The starting design is an 88-residue helical minibinder that rests its first and third helices against putative aconitase subunit 2 from Bacillales.

Target: MNKIKNVIPIQKAFGDPITSDVVVLTGGFSPRYHLNRVTGEFSVEGHPIDGQKVSGKILVCDYARGGIAAGWALNMLKDKGFAPSALVFMKANPVMVQGAIFADIPIAEGFDEAYFELLKQSTRITLDAEKKQIIIES

Starting design: SFRRYLLRLIARARRLLRELERNLGDGPRDREIREIIRVMRRILRKARHYAETVDEDDDDDREIMDLVDLALIYIYYWIFTVKSALSQ

Folding the sequences together gives this model.
């Protein structure tokens, strides 16, 4: 039984609540660069997650990268079953927000950077868009 | 195709605006949001017309489609922002 839960406030969020395994990637996230569109696996050289399945993970990153094509790429990945289950950014961009909402991928923006190390130590989180918070489950 | 993508984006935006409007109350801020939704519906109707009628191979018409996409990006971001502000 978990007696203490860490709750991380977020500034903006959209989507249904979701609990899943979390992956934290430092730096900018680009669907075209960090995800393999053919295999549905992470493509992050030197990271333990490299080669692992993208589906079923909540992806936490510093910021969103990419122009108009990034939104299109997310939707193509979702159609193939290769998209993350949710996206969490310290700083998103409008293109990524549109892509995520259209693909029915829950998306959040605006957690304080002080929580980044806590998220790196986490294995499962809940993203609750209605309450604008992340709950650390384990 | 890019045309089909834009038409799907437009259809989804219209649904999202209906859902947002359904959840509004009667306060001054809610009335202001409702007025912006009316403007966005007009923009979406015009966007749909352009997406359905332009020639994708014509350079000038392609520029119009890019402007439609840009408008949709900002409409979606506005929805994201407002929905978040209305949540607890």
């Amino acid at each position: 039984m978990n007696k203490i839960k860490n709750v991380i406030p977020i500034q903006k969020a959209f989507g249904d609540p979701i609990t899943s395994d979390v992956v934290v990637l430092t730096g900018g996230f680009s669907p075209r660069y960090h995800l393999n569109r053919v295999t549905g696996e992470f493509s992050v050289e030197g990271h333990p997650i490299d080669g692992q399945k993208v589906s079923g993970k909540i992806l936490v990153c510093d910021y969103a990268r990419g122009g108009i094509a990034a939104g299109w790429a997310l939707n193509m990945l979702k159609d193939k079953g290769f998209a993350p289950s949710a996206l969490v950014f310290m700083k998103a961009n409008p293109v990524m927000v549109q892509g995520a909402i259209f693909a029915d991928i829950p998306i959040a923006e605006g957690f304080d950077e002080a929580y980044f190390e806590l998220l790196k130590q986490s294995t499962r989180i809940t993203l609750d868009a209605e309450k604008k918070q992340i709950i650390i489950e384990s | 195709s890019f045309r089909r993508y834009l038409l799907r984006l437009i259809a989804r935006a219209r649904r999202l605006l209906r859902e947002l409007e359904r959840n509004l109350g009667d306060g001054p801020r809610d009335r202001e949001i409702r007025e912006i939704i009316r403007v966005m519906r007009r923009i979406l109707r015009k966007a749909r017309h352009y997406a359905e009628t332009v020639d994708e191979d014509d350079d000038d018409d392609r520029e119009i489609m890019d402007l439609v996409d840009l408008a949709l990006i900002y409409i979606y971001y506005w929805i994201f922002t407002v929905k978040s502000a209305l949540s607890q």

All structures and binding outcomes here are computed predictions, not measurements.

On binder helix 1, Y5, R8, L9 and R12 gather around target F102. Helix 3 lays I73, Y76, Y77 and F80 across a largely nonpolar surface that includes target P94, V97 and I101, and its far end reaches the strand carrying target K12, A13 and F14. Each mutant is built from, and compared with, the best design so far, called the incumbent.

Is Y5R/L9A/L16T likely to strengthen binding?

Result: No, it probably weakens it, and the mutant cannot be placed reliably. In the incumbent, Y5 lies against target W72 and F102, L9 meets target Q98 and F102, and L16 grazes target F14 and I101. Stripping nonpolar surface from helix 1 may be responsible, though no single edit can be blamed.

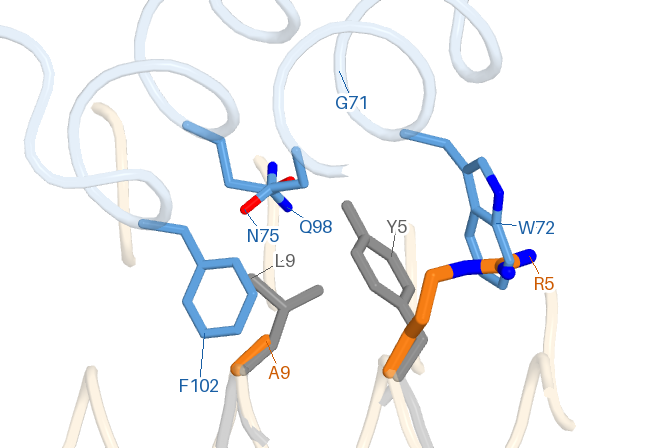
Y5R and L9A laid onto the earlier pose near target W72, Q98 and F102, with old side chains gray, new ones orange and target residues blue. Only one of the repeated predictions is pictured each time, with dashes for its possible hydrogen bonds; some don't hold up in repeat predictions, and the text doesn't count them.

Does D69Q favour binding or disfavour it?

Result: Disfavours it, by prediction. D69 on helix 3 rests against target I68. Glutamine removes the charge and lengthens the side chain, but the mutant's placement is uncertain, so contacts do not explain the loss.

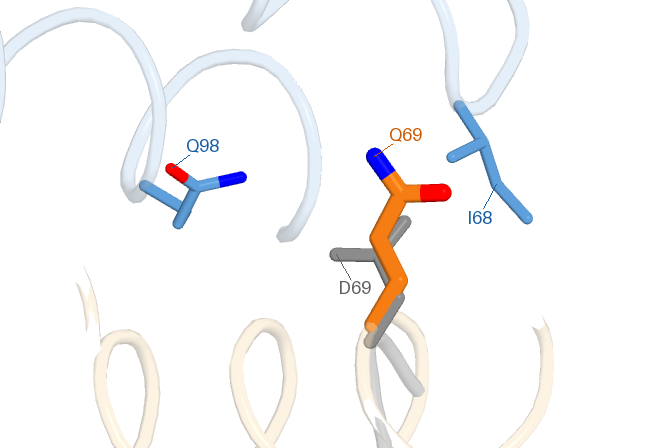
D69Q beside target I68 and Q98.

Is binding preserved, improved, or reduced following S1N/Y76Q/Y77F?

Result: Predicted to be reduced, with no dependable pose. S1 only brushes target W72, whereas Y76 covers target Q98 and I101, and Y77 hydrogen-bonds to target K12. Losing the ring at 76 or the hydroxyl at 77 could each matter.

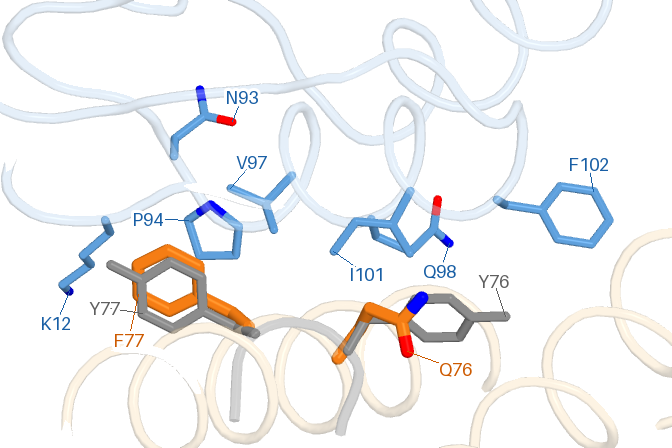
Y76Q and Y77F near target K12, P94, Q98 and I101.

Is L9T/Y77F likely to strengthen binding?

Result: No, it probably weakens it, and the docking is again uncertain. Threonine offers target F102 less nonpolar surface than leucine, and phenylalanine cannot make tyrosine's hydrogen bond to target K12. Either may contribute.

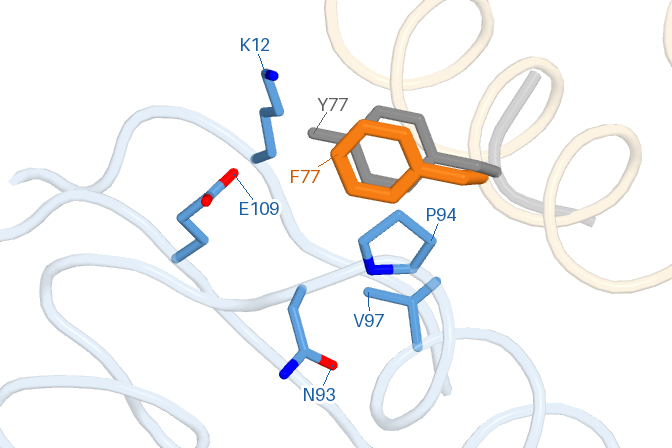
Y77F near target K12, P94 and V97.

Does K83V/S87N favour binding or disfavour it?

Result: Favours it in the model, and this mutant becomes the incumbent. V83 keeps lysine's contact with target F14, without the charge. In the following loop, where serine only skimmed the surface, N87 hydrogen-bonds to the backbone of target A129 and leans on target E130. Either edit may help, although Y5 loses its hydrogen bond to target Q98.

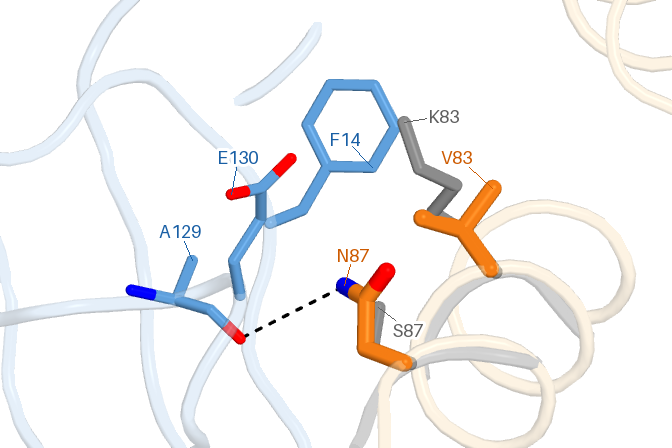
K83V and S87N with target F14, A129 and E130.

Is binding preserved, improved, or reduced following L9Q?

Result: Reduced, as modelled. Glutamine keeps leucine's contacts with target Q98 and F102, and both it and binder D69 gain hydrogen bonds to target Q98. These may not repay the cost of drawing a polar amide out of water to sit beside an aromatic ring.

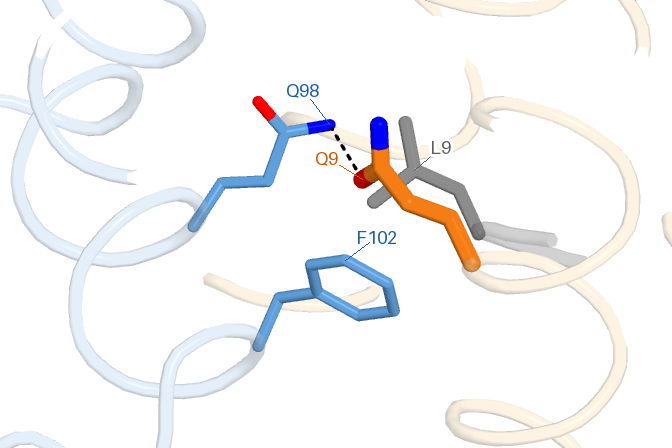
L9Q beside target Q98 and F102.

Is N87D likely to strengthen binding?

Result: No, it probably weakens it. Aspartate loses the hydrogen bond to the target A129 backbone and hardly reaches target E130, although Y5 regains its bond to target Q98. Plausibly, the missing amide donor and a negative charge near glutamate both hurt.

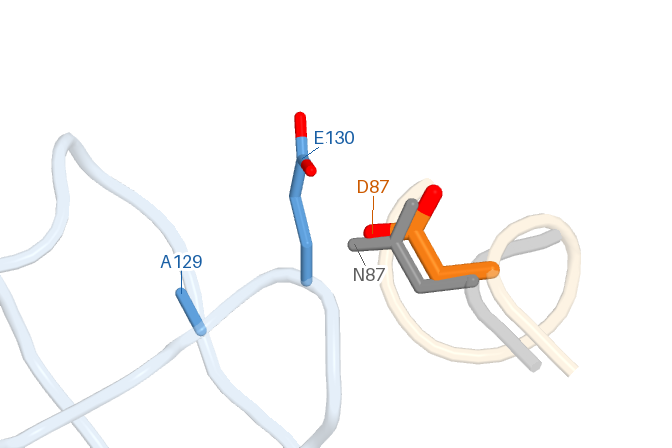
N87D beside target A129 and E130.

Does L72H/Y76Q/S84Q favour binding or disfavour it?

Result: Strongly disfavours it, by prediction, leaving no trustworthy pose. L72 only grazes target Q98, but Y76 covers target I101, and S84 hydrogen-bonds to the target A13 backbone. Removing the ring or crowding serine's place against the strand could each unseat helix 3.

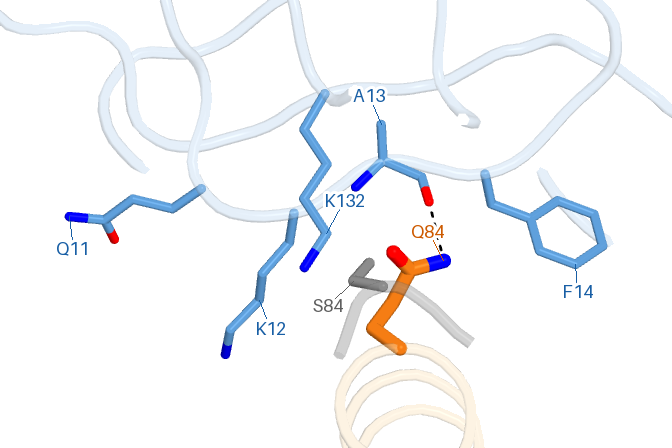
S84Q near target K12, A13 and K132.

Is binding preserved, improved, or reduced following L72V?

Result: Predicted to be improved, so V72 is carried forward. Valine gives up leucine's faint touch on target Q98, while binder I73 gains contact with that glutamine and Y5 recovers its hydrogen bond to it. The shorter side chain may let other residues settle more closely.

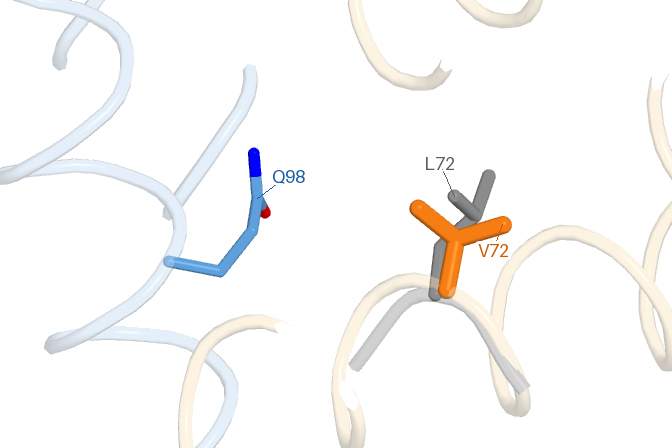
L72V near target Q98.

Is N87I likely to strengthen binding?

Result: No, it probably weakens it greatly. The incumbent's N87 lies against target E130, while the mutant has no reliable placement. Since aspartate also fares worse, this loop site seems to prefer a neutral polar group to an acidic or hydrophobic one.

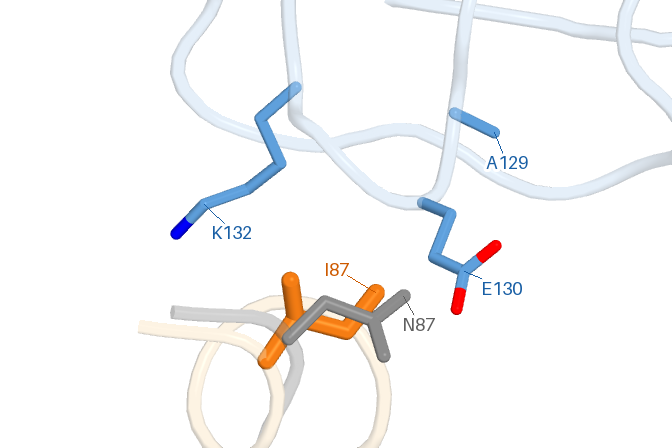
N87I near target A129, E130 and K132.

Does Y5H/L9I/Y77Q favour binding or disfavour it?

Result: Strongly disfavours it in the model, and the binder sits differently. Positions 5 and 9 lose their hold on target Q98 and F102. Q77 merely brushes target I68, where tyrosine engaged target K12, P94 and V97. Together, the replaced residues appear to help set the binder's orientation.

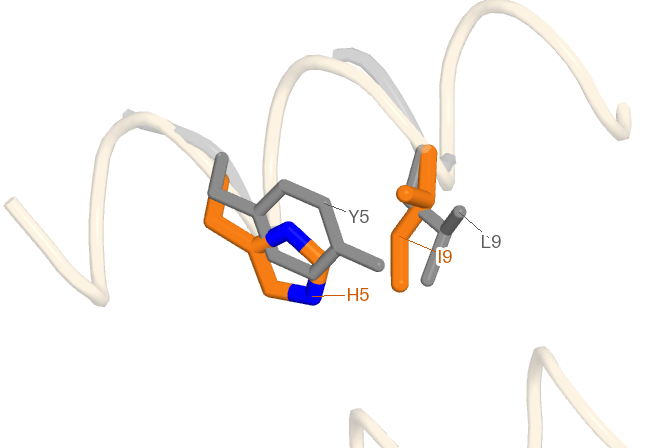
Y5H and L9I, with the old binder laid onto the new pose.

Is binding preserved, improved, or reduced following R12K?

Result: Improved, as computed, giving a new incumbent. Binder K12 keeps arginine's salt bridge to target D104 and contact with target F102. It also restores hydrogen bonds to the backbone of target I101 and F102, which arginine makes in the starting design but has since lost. Lysine's compact charged tip may fit these carbonyls better.

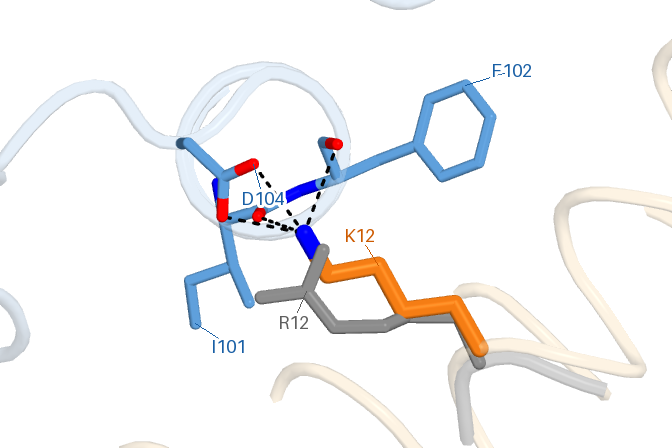
R12K with target I101, F102 and D104.

Is L9Q/N23S/M40N likely to strengthen binding?

Result: No, it probably weakens it. Q9 again hydrogen-bonds to target Q98, while Y5 loses its own bond there. Positions 23 and 40 make no lasting target contact before or after. The outcome echoes L9Q alone, though the other edits could also affect the fold.

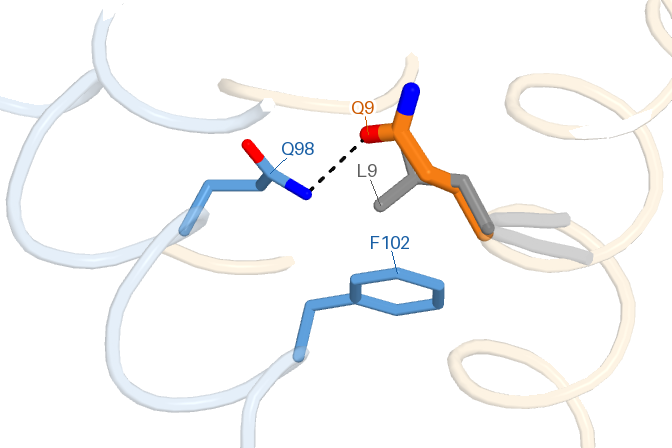
L9Q with target Q98 and F102.

Does D69Y/Y76D/F80Q favour binding or disfavour it?

Result: It is predicted to disfavour it heavily, and no clear pose emerges. D69 is by now only in light contact with target I68, but Y76 covers target Q98, I101 and F102, and F80 spans from target F14 on the strand to target V97 and I101 on the helix. Replacing both rings with polar groups probably removes much of the hydrophobic interface, though D69Y may contribute.

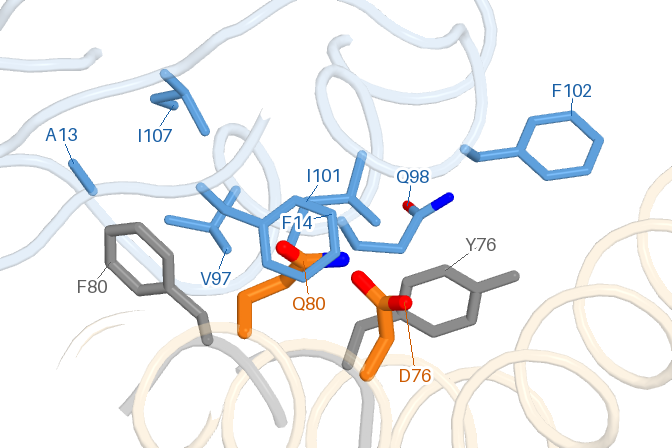
Y76D and F80Q laid onto the earlier pose near target F14, V97, I101 and F102.

Is binding preserved, improved, or reduced following D69Q on the present incumbent?

Result: Predicted to be roughly preserved, so the incumbent stays. Glutamine rests against target I68, which aspartate only skims, without evident benefit. The same edit fares worse in the starting design, suggesting that its effect depends on the surrounding sequence.

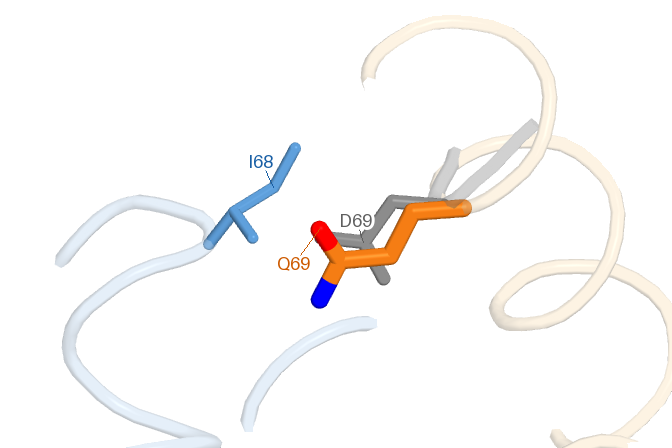
D69Q beside target I68.

Is T81E/Q88S likely to strengthen binding?

Result: No, probably neutral, and neither edit is kept. E81 turns a slight contact with target K12 into a salt bridge, but sits near the like charge of target E109. Meanwhile Y77 loses its hydrogen bond to target K12, and F80 its contact with target E109, so gains and losses may cancel. Position 88 grazes target K132 either way.

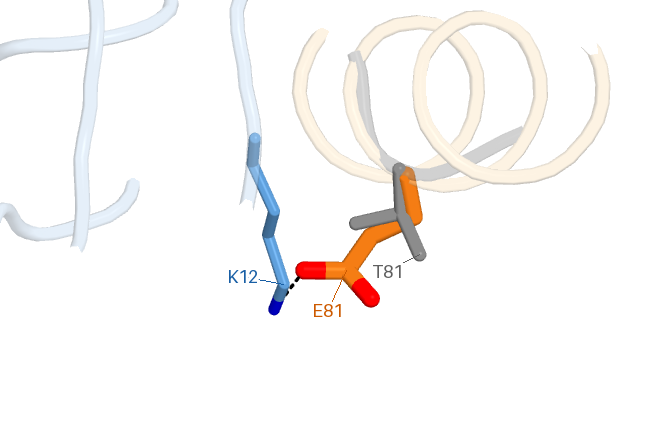
T81E beside target K12.

Does L6I favour binding or disfavour it?

Result: Neither, it seems from the prediction, and L6 stays. Neither residue makes steady target contact from this helix 1 position, and their similar size and greasiness probably leave little to distinguish them.

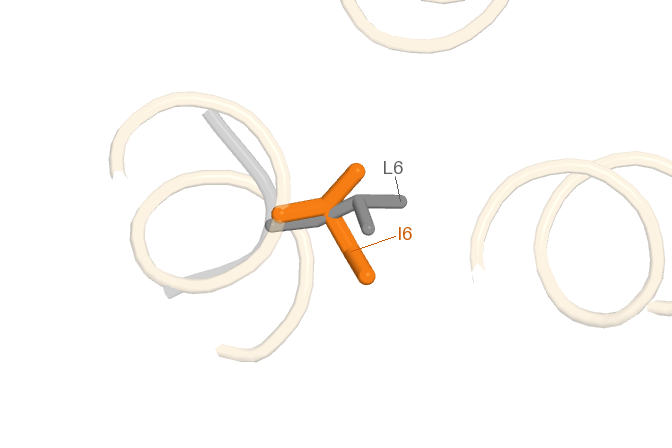
L6I, with no target residue close enough to be drawn.

Is binding preserved, improved, or reduced following E19R/K46V/D69Q?

Result: Improved in the model, and all three edits are carried forward. Q69 again makes fuller contact with target I68, while position 19 on helix 1 and position 46 on helix 2 remain without steady target contact. Because D69Q alone is about neutral on this incumbent, one or both of the other edits seem to be needed, for reasons the contacts do not reveal.

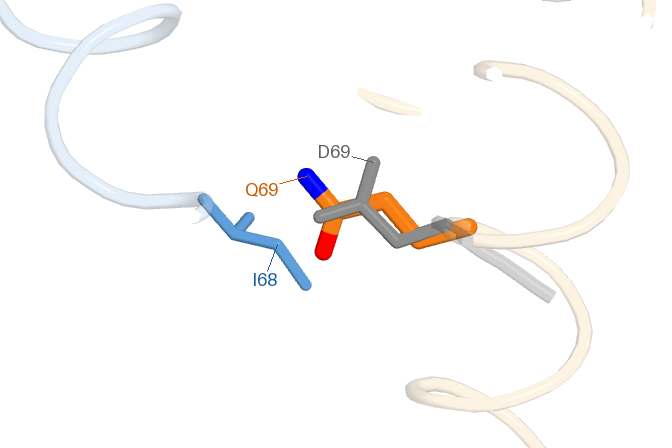
D69Q with target I68.

Is I73L likely to strengthen binding?

Result: No, it probably weakens it. Leucine still meets target P94, V95 and Q98 but loses target I68, and Y5 loses its hydrogen bond to target Q98. Isoleucine branches closer to the backbone, a shape that may fill this site better.

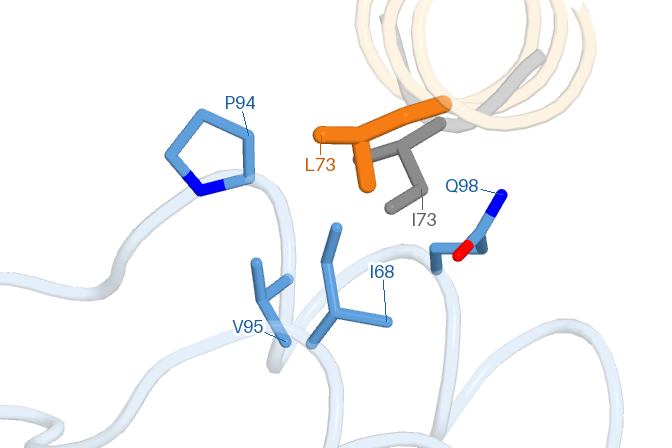
I73L among target I68, P94, V95 and Q98.

The best design overall carries R12K/E19R/K46V/D69Q/L72V/K83V/S87N. It is predicted to bind far better than the start, and its interface is modelled with confidence.

Final design: SFRRYLLRLIAKARRLLRRLERNLGDGPRDREIREIIRVMRRILRVARHYAETVDEDDDDDREIMDLVQLAVIYIYYWIFTVVSALNQ

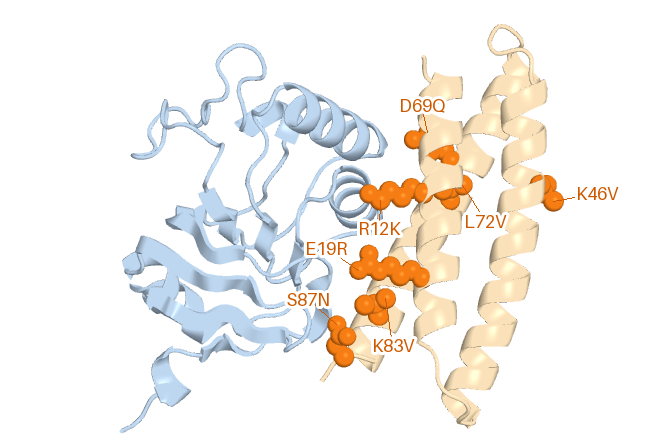
The whole final complex, target pale blue and binder pale orange, with side chains that differ from the start as orange spheres.

Against this target, the predictions favour an aromatic and aliphatic centre: binder Y5 and L9 around target F102, I73 between target I68 and P94, and Y76, Y77 and F80 over the surface formed by target V97, I101 and F14. Single edits support L9 and I73, whereas the case for the rings rests on contacts and combined edits.

Around that centre, they favour lysine at binder position 12 to reach target D104 and the nearby backbone, the smaller valine at 72, and neutral, polar asparagine at 87 beside target A129 and E130. Binder S84 supplies a hydrogen bond to the target strand, while V83, R19, V46 and Q69 are supported only in combination.

They disfavour glutamine at 9, leucine at 73, aspartate or isoleucine at 87, and combinations that trade the central rings for polar side chains. A new hydrogen bond or salt bridge is not enough by itself to improve predicted binding, so weigh each against the contacts it displaces.